Fitting an antibody Fv to a charged helix of methenyltetrahydrofolate cyclohydrolase

This site on methenyltetrahydrofolate cyclohydrolase posed a problem of mixed chemistry. A helix displayed acidic side chains beside an exposed leucine and methionine, then ran into a loop bearing aspartate, proline and arginine. Covering nonpolar groups is generally favorable, but stripping water from nearby charges is costly unless the binder supplies partners for them.

The amniote target sequence, possibly a single domain of the protein: MAKQIQKEIQRGVESWISLGNRRPHLSIILVGDNPASHTYVRKKIRAASAVGICSEIILKPKDVSQEELLDITDQLNMDPRVSGILVQLPLPEAAQLWSGLEVFGI

The starting antibody Fv: VH: QVQLVQSGAEVKKPGASVKVSCKAFGYDFTGNRIHWVRQAPGQGLEWVGWIRPRFDRTNYAQKFQGRVTMTRDTSISTAYMELSRLRSDDTAVYYCARPDRGTKGLDIWGQGTMVTVSS VL: DIQMTQSPSSVSASVGDRVTIACRASESIDIYLNWYQQRPGKAPQLLIYAASDLLSGVPSRFSGSGSGTDFTLTINSLQPEDFATYYCQQQRELRWTFGGGTKLEIK

The two are predicted to dock like this:
Amino acid sequence: MAKQIQKEIQRGVESWISLGNRRPHLSIILVGDNPASHTYVRKKIRAASAVGICSEIILKPKDVSQEELLDITDQLNMDPRVSGILVQLPLPEAAQLWSGLEVFGI
Amino acid sequence: QVQLVQSGAEVKKPGASVKVSCKAFGYDFTGNRIHWVRQAPGQGLEWVGWIRPRFDRTNYAQKFQGRVTMTRDTSISTAYMELSRLRSDDTAVYYCARPDRGTKGLDIWGQGTMVTVSS
Amino acid sequence: DIQMTQSPSSVSASVGDRVTIACRASESIDIYLNWYQQRPGKAPQLLIYAASDLLSGVPSRFSGSGSGTDFTLTINSLQPEDFATYYCQQQRELRWTFGGGTKLEIK
Repeated sequence: MAKQIQKEIQRGVESWISLGNRRPHLSIILVGDNPASHTYVRKKIRAASAVGICSEIILKPKDVSQEELLDITDQLNMDPRVSGILVQLPLPEAAQLWSGLEVFGI
Repeated sequence: QVQLVQSGAEVKKPGASVKVSCKAFGYDFTGNRIHWVRQAPGQGLEWVGWIRPRFDRTNYAQKFQGRVTMTRDTSISTAYMELSRLRSDDTAVYYCARPDRGTKGLDIWGQGTMVTVSS
Repeated sequence: DIQMTQSPSSVSASVGDRVTIACRASESIDIYLNWYQQRPGKAPQLLIYAASDLLSGVPSRFSGSGSGTDFTLTINSLQPEDFATYYCQQQRELRWTFGGGTKLEIK
């Protein structure tokens, strides 16, 4: 079941690129050193790669401020090369007032 | 159908303030920015700034710092631009516009609001 | 802020002509450049994004090229509906800037 869904997404990505569009790109913001969060991100990167989606990690220390995180999402949100933004939860206490995840693109 | 609908024309005296509204239809208002762009009669486009409604974050062109305030009311899907200490050279059509999520360029524009500043 | 300079400020041309409009940035903007068309009395419309990518529904006679600081918009085989003002706009930074515009008039 998951294998068939992956193949369908992969065909969609290949078709999207063949029409002259940019390869989908996922930017992942990962905060701190929580091992479960790092494991989830690695799995998401593997799943994205399997279907032809580029990804990158933007790693921030656990004491990053909410303001700095919002600044990064502002920059990524306006970048036409970025198809989606993932903020890996949970966030450290200082940033946990942020309640939204925004994914942009296809 | 996605569209942006702006408030009506305004006539103001120098030194006053004006507040232009921009109501969004047909999409999740908090999921996208609203940009403001103005155009004086016979002149080119001038970027004023943007608001990110979800987080109430703004960024303004340097020329307008200290005179412009962009706000929103998410309960009615409406963005606002207020320009204070008006001068005759602020006479322009003021547009709100929304970027496309893929291209990030401004693909949906409001109809424009004429603001005339005269003594 | 990044300055965008367009040339020429106006051009007269005939239907069927090939027209090229230039846009120069004061510092590198990579490919983060858009082109807009504005017909008289209308709001601007996006034509090209990322320097060279045509928006869906834009006729293939329009093309964009360039990267870094120097960009061009080309219209091959000019049509009556193409008489408008064209603006470039950078989105390299959070603060955007438009070029001064190029008015394309019928000869």

All structures were generated by a model, and all effects on binding were predicted from them rather than measured. Numbering was sequential along each chain and followed no antibody scheme.

At the start, heavy-chain Arg33, Arg52 and Arg57 converged on target Asp74. Heavy-chain Trp50 and light-chain Trp96 lay against target Met78, and heavy-chain Lys104 reached the end of the helix. Each variant was built from, and compared with, the best design up to that point, called the working design.

1. Heavy-chain Arg52Val with light-chain Asp30Tyr was predicted to bind far worse. The arginine had formed salt bridges with target Asp74 and Glu102 and a hydrogen bond with Thr73, while the aspartate had paired with target Arg81. The variant could not be placed reliably, so the loss of charge pairing was only a plausible explanation.

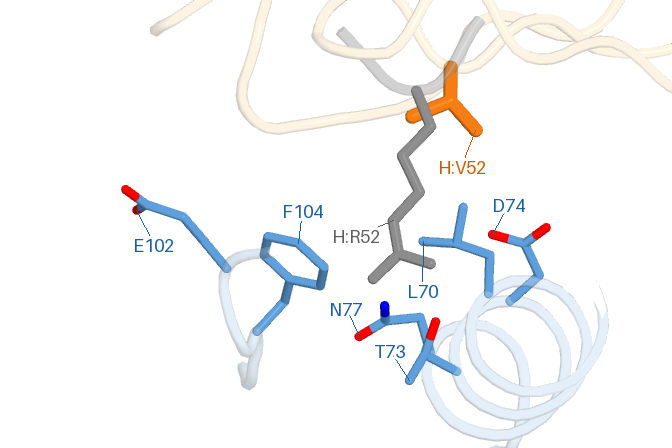
Heavy-chain Arg52Val, with the old side chain in gray, the new one in orange and target residues, including Thr73, Asp74 and Glu102, in blue. In every panel, a dashed line is a polar contact in that particular model; the discussion ignores those that don't recur across predictions.

2. With heavy-chain Arg33Lys and light-chain Leu94His, computed binding went down sharply. The arginine had engaged target Asp74, Asn77 and Met78, and the leucine had rested on target Asp74 and Gln75. Keeping a positive charge did not protect this pair, but without a trustworthy model of the complex neither mutation could be singled out.

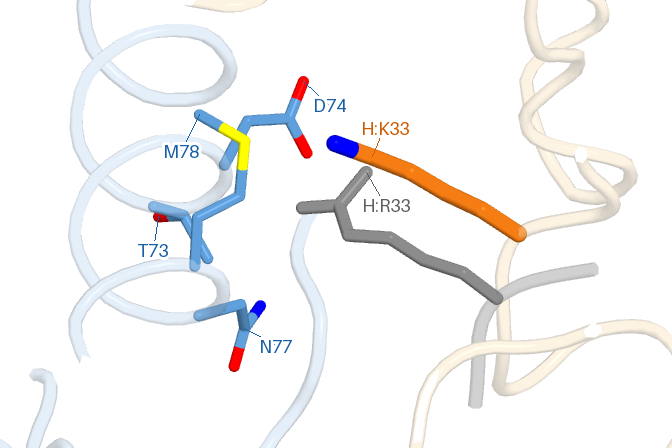
Heavy-chain Arg33Lys beside target Thr73, Asp74, Asn77 and Met78.

3. Heavy-chain Thr103Met and Lys104Leu greatly reduced predicted binding. The threonine had only grazed target Pro80, whereas the lysine had hydrogen-bonded to the backbone of target Asn77 and lain along Met78, Asp79 and Pro80. Leucine has no side-chain donor to make such a bond, a possible cause, although the new geometry remained uncertain.

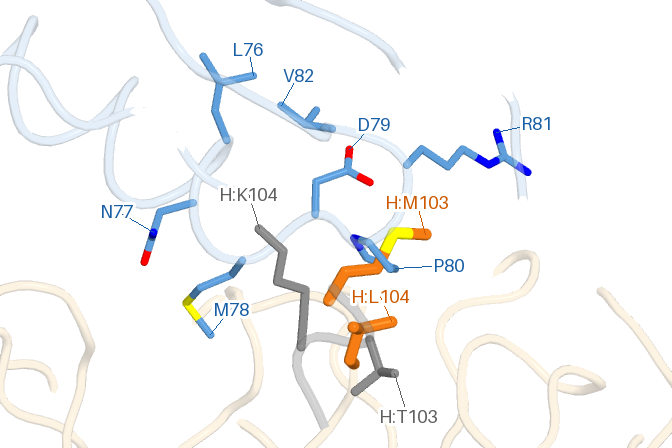
Heavy-chain Lys104Leu and Thr103Met, laid onto the working design's pose, near target Asn77, Met78, Asp79 and Pro80.

4. Heavy-chain Phe55Ile and Arg57Met were predicted to impair binding severely. The phenylalanine had covered target Leu70 and Trp98, and the arginine had formed salt bridges with target Glu67, Asp71 and Asp74. No dependable arrangement emerged, but neutral methionine would presumably have left that acidic stripe short of a partner.

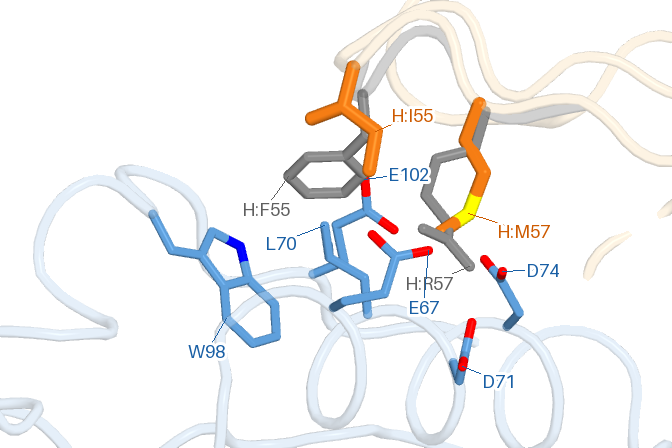
Heavy-chain Arg57Met and Phe55Ile, superimposed on the working design's pose, with target Glu67, Leu70, Asp71, Asp74 and Trp98.

5. With heavy-chain Arg33His and light-chain Tyr32Phe, the modelled interface improved greatly. Histidine hydrogen-bonded to target Asp74, giving up the arginine's salt bridge and its contacts with Asn77 and Met78. Phenylalanine lost the tyrosine's hydrogen bond to target Asp79 but stayed against Asp79 and Pro80. Elsewhere, heavy-chain Lys104 gained packing on target Asn77, light-chain Ala50 on target Pro80, and light-chain Leu94 on target Met78. A closer overall fit may have outweighed the lost polar bonds. Both mutations entered the working design.

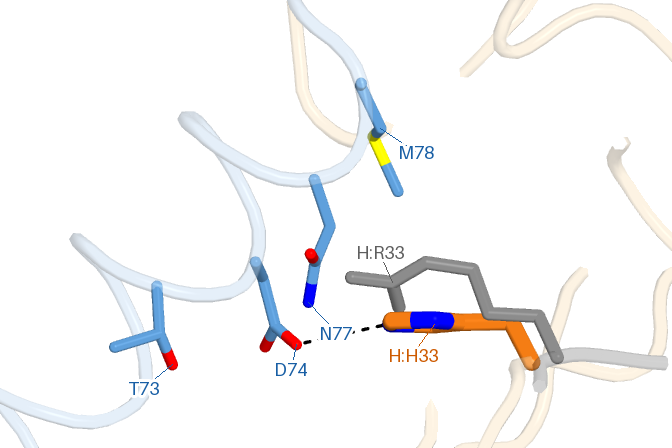
Heavy-chain Arg33His facing target Thr73, Asp74, Asn77 and Met78.

6. Heavy-chain Trp50Leu with light-chain Gln91Leu was predicted to bind worse. The tryptophan had spanned target Asp74 and Met78, where leucine made no lasting contact. The light-chain mutation traded a hydrogen bond to the backbone of target Met78 for nonpolar contact. Among other shifts, heavy-chain His33 lost its bond to target Asp74, suggesting that the disturbance spread to neighbors.

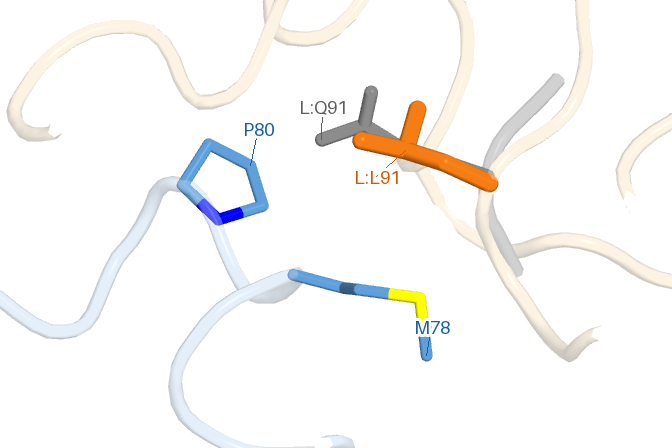
Light-chain Gln91Leu next to target Met78 and Pro80.

7. After heavy-chain Trp50His and Lys104Tyr, predicted binding was greatly reduced. In the working design, the lysine had hydrogen-bonded to the backbone of target Asp79 and Val82, in a niche that might not accept a bulky ring. Histidine also offered target Met78 less surface than tryptophan had. The modelled complex was too uncertain to confirm either idea.

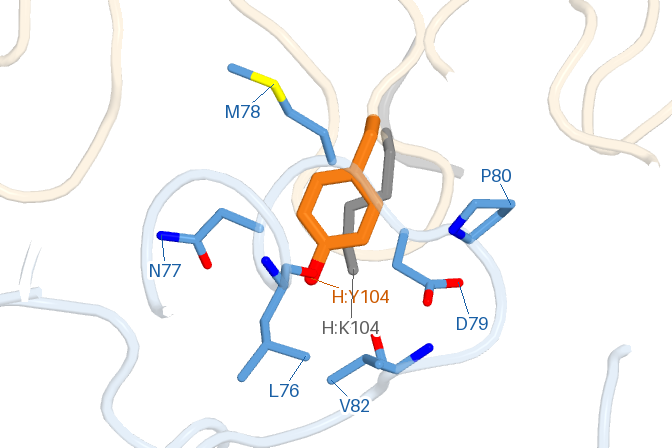
Heavy-chain Lys104Tyr, placed in the working design's pose, among target Asn77, Met78, Asp79, Pro80 and Val82.

8. Heavy-chain Arg52Ile and light-chain Tyr49Trp made the modelled interface deteriorate sharply. The arginine had hydrogen-bonded to target Thr73 and the Leu70 backbone and paired with Asp74, whereas isoleucine merely brushed Asp74. The new framework tryptophan settled against target Pro80, which tyrosine had scarcely reached. That added packing apparently could not repay the lost polar network.

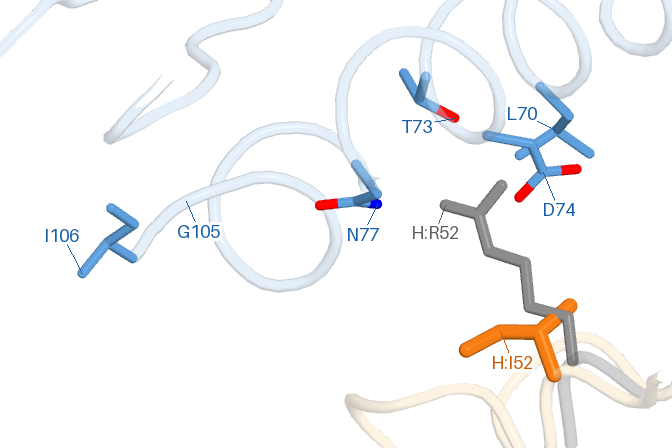
Heavy-chain Arg52Ile opposite target Leu70, Thr73, Asp74 and Asn77.

9. Computed binding went down steeply with heavy-chain Arg54Val and Lys104Asp. The arginine had held no stable target contact in the working design, so suspicion fell on the charge reversal. Backbone carbonyls near a helix's C-terminal end generally suit an ammonium group and repel a carboxylate, though no reliable structure of this variant was obtained.

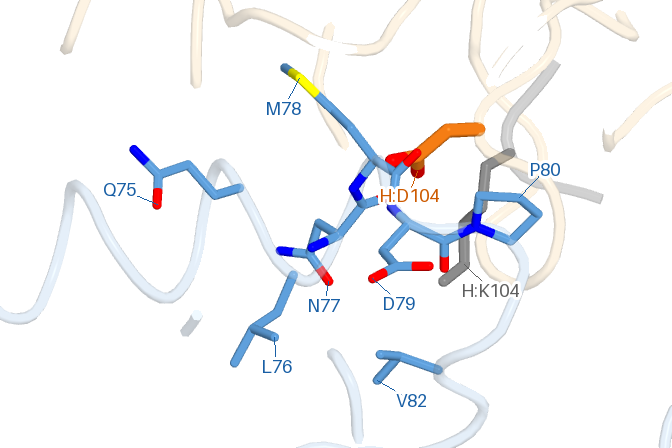
Heavy-chain Lys104Asp, overlaid on the working design's pose, near target Asn77, Asp79, Pro80 and Val82.

10. Heavy-chain His33Tyr and Pro99Gln were predicted to improve binding. Where histidine had bonded only to target Asp74, tyrosine hydrogen-bonded to Asp74 and Asn77 and packed against both and Met78. Proline had made no consistent contact, but glutamine bonded to the backbone of target Asn77 and touched Met78. Fuller coverage of the helix end probably helped, and the pair was carried into the working design.

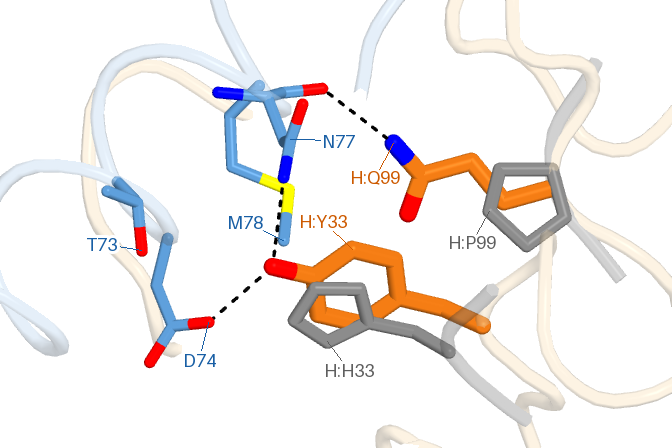
Heavy-chain His33Tyr and Pro99Gln with target Thr73, Asp74, Asn77 and Met78.

11. Heavy-chain Gln99Arg with light-chain Leu94Pro reduced predicted binding. Arginine lost the glutamine's backbone bond and only skimmed target Asn77 and Met78. Proline kept the leucine's contact with target Met78 but released Asp74 and Gln75. Heavy-chain Tyr33 and Trp50 also came off target Met78, and heavy-chain Arg57 lost target Glu67, which suggested a general loosening.

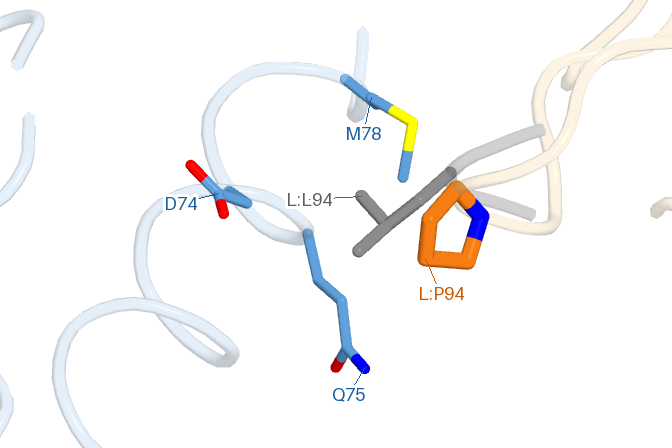
Light-chain Leu94Pro alongside target Asp74, Gln75 and Met78.

12. With heavy-chain Gly31Asn and Gln99Gly, predicted binding was essentially unchanged, and the working design was retained. Heavy-chain position 31 had no persistent target contact before or after. The glutamine's contacts vanished, while heavy-chain Lys104 gained a bond to the backbone of target Leu76. The glutamine thus seemed dispensable, hinting that the tyrosine had mattered more in variant 10, although nothing isolated it.

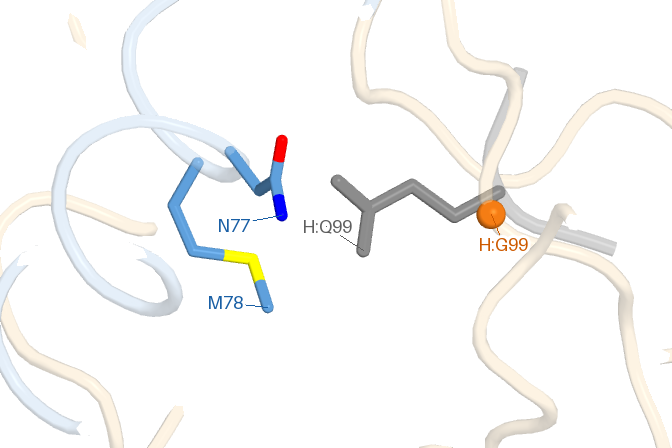
Heavy-chain Gln99Gly near target Asn77 and Met78.

13. Heavy-chain Arg57Tyr with light-chain Asp30Tyr was predicted to bind much worse. The heavy-chain tyrosine lay on target Leu70 and Asp74 and hydrogen-bonded to Asp71, in place of the arginine's salt bridges. The light-chain tyrosine rested against target Arg81, with which aspartate had formed an ion pair. Both positions still touched the target, implying that contact was a poor substitute for complementary charge at one or both.

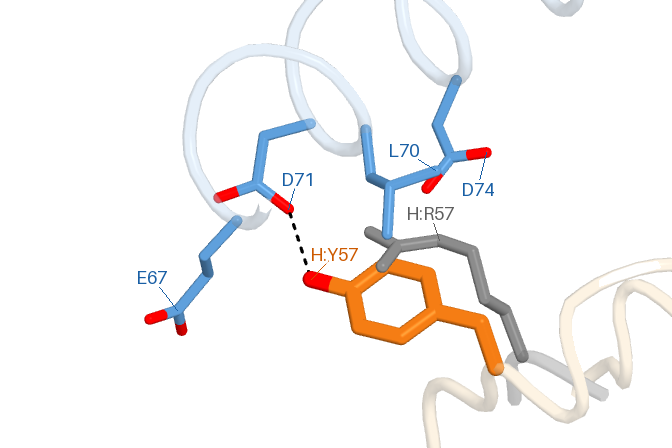
Heavy-chain Arg57Tyr facing target Glu67, Leu70, Asp71 and Asp74.

14. Heavy-chain Arg54Ile and light-chain Trp96Leu left computed binding about level and were not kept. Neither residue at heavy-chain position 54 engaged the target steadily. Leucine gave up the tryptophan's contact with target Met78, so this part of the methionine's cover appeared to contribute little.

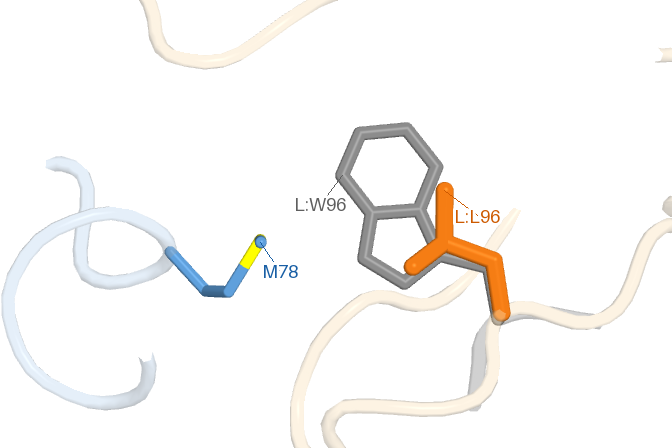
Light-chain Trp96Leu beside target Met78.

15. With heavy-chain Trp50Ile and light-chain Trp96Ser, the modelled interface deteriorated. Both tryptophans had lain against target Met78, which isoleucine hardly reached and serine did not hold. Light-chain Gln91 also lost its bond to that residue's backbone. Read with variants 6 and 14, this pointed to the heavy-chain ring as the more important, though serine might have been less tolerable than leucine in the light chain.

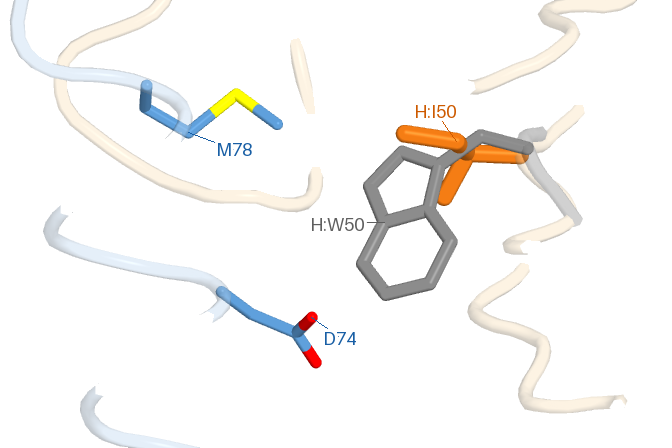
Heavy-chain Trp50Ile with target Asp74 and Met78.

16. Heavy-chain Tyr33Arg and Arg52Ser were predicted to impair binding greatly. They removed the tyrosine that had fitted against target Asp74, Asn77 and Met78 and the arginine that had held target Thr73 and Asp74. An arginine at the first position apparently could not stand in for those losses, but the variant's contacts could not be established.

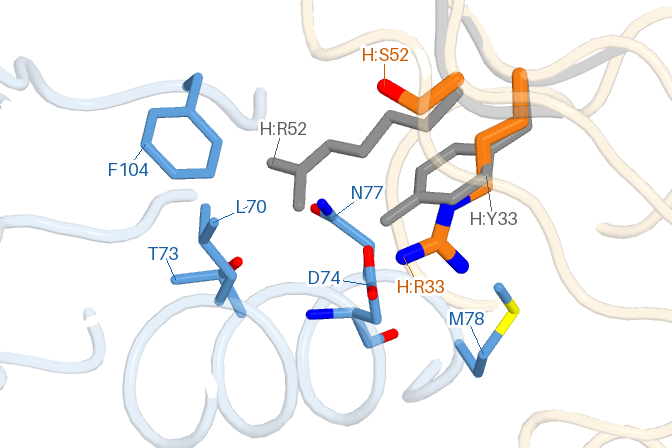
Heavy-chain Tyr33Arg and Arg52Ser, laid onto the working design's pose, near target Thr73, Asp74, Asn77 and Met78.

17. Heavy-chain Arg57Ile with light-chain Ala50Asp sent computed binding far down. Isoleucine could not supply the arginine's salt bridges to the acidic helix, and aspartate put a charge where alanine had met target Pro80. Either might have been costly, and the complex had no well-defined arrangement to distinguish them.

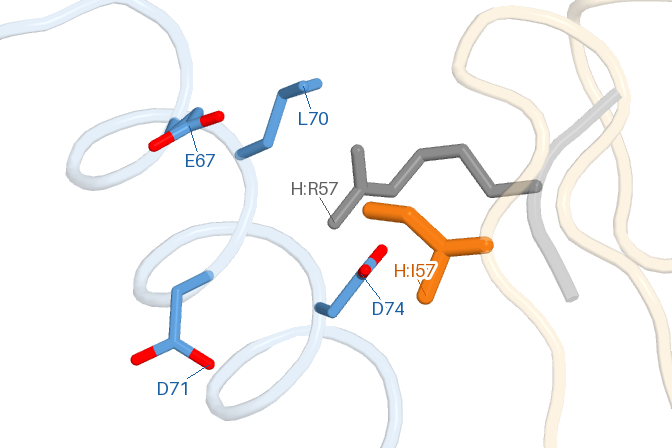
Heavy-chain Arg57Ile opposite target Glu67, Leu70, Asp71 and Asp74.

18. After heavy-chain Phe55Tyr and light-chain Trp96Leu, predicted binding was about unchanged, and the working design stood. Tyrosine covered target Leu70 as phenylalanine had, suggesting room for a hydroxyl. The light-chain leucine again let go of target Met78 without evident cost.

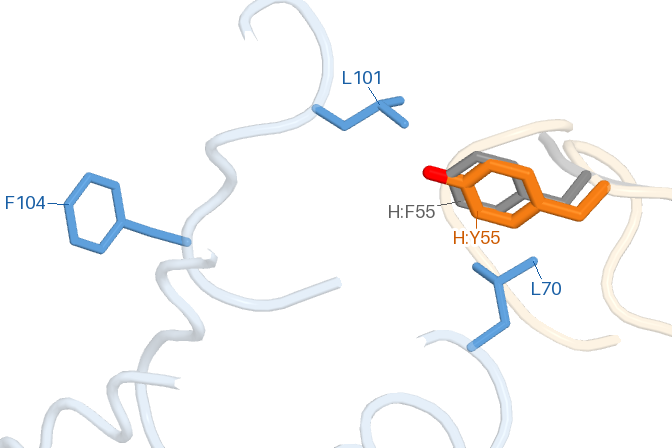
Heavy-chain Phe55Tyr near target Leu70, Leu101 and Phe104.

The best design overall was variant 10, which differed from the start by heavy-chain Arg33Tyr and Pro99Gln and light-chain Tyr32Phe. Its interface was modelled with confidence, and it was predicted to bind far better than the starting Fv.

Its sequence: VH: QVQLVQSGAEVKKPGASVKVSCKAFGYDFTGNYIHWVRQAPGQGLEWVGWIRPRFDRTNYAQKFQGRVTMTRDTSISTAYMELSRLRSDDTAVYYCARQDRGTKGLDIWGQGTMVTVSS VL: DIQMTQSPSSVSASVGDRVTIACRASESIDIFLNWYQQRPGKAPQLLIYAASDLLSGVPSRFSGSGSGTDFTLTINSLQPEDFATYYCQQQRELRWTFGGGTKLEIK

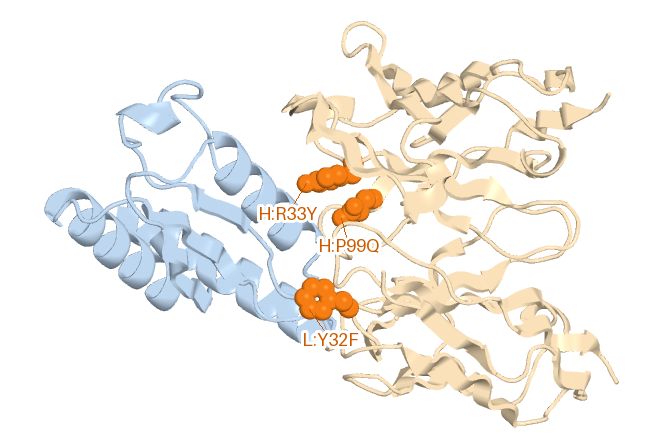
The whole final complex, with the target in pale blue, the binder in pale orange and the side chains that differ from the start as orange spheres.

Because mutations always came in pairs, the lessons for single positions were inferences. Above all, the predictions favored well-placed positive charge: heavy-chain Arg57 across target Glu67, Asp71 and Asp74, heavy-chain Arg52 at target Thr73 and Asp74, and heavy-chain Lys104 against the backbone beyond the helix. Every variant that replaced one of these was predicted to bind far worse. Light-chain Asp30 offered a matching charge to target Arg81, but it was only ever replaced alongside one of those arginines, so its own worth remained unclear.

From target Asp74 to Pro80, the predictions favored rings and close packing. That meant tyrosine rather than another basic side chain at heavy-chain position 33, tryptophan at heavy-chain 50, and phenylalanine and leucine at light-chain 32 and 94. There appeared to be latitude for asparagine at heavy-chain 31, isoleucine at 54, tyrosine at 55 and glycine at 99, and for leucine at light-chain 96. The changes to avoid, by these predictions, were neutralizing or reversing the anchoring charges, shrinking heavy-chain Trp50, and expecting added nonpolar contact to make up for those losses.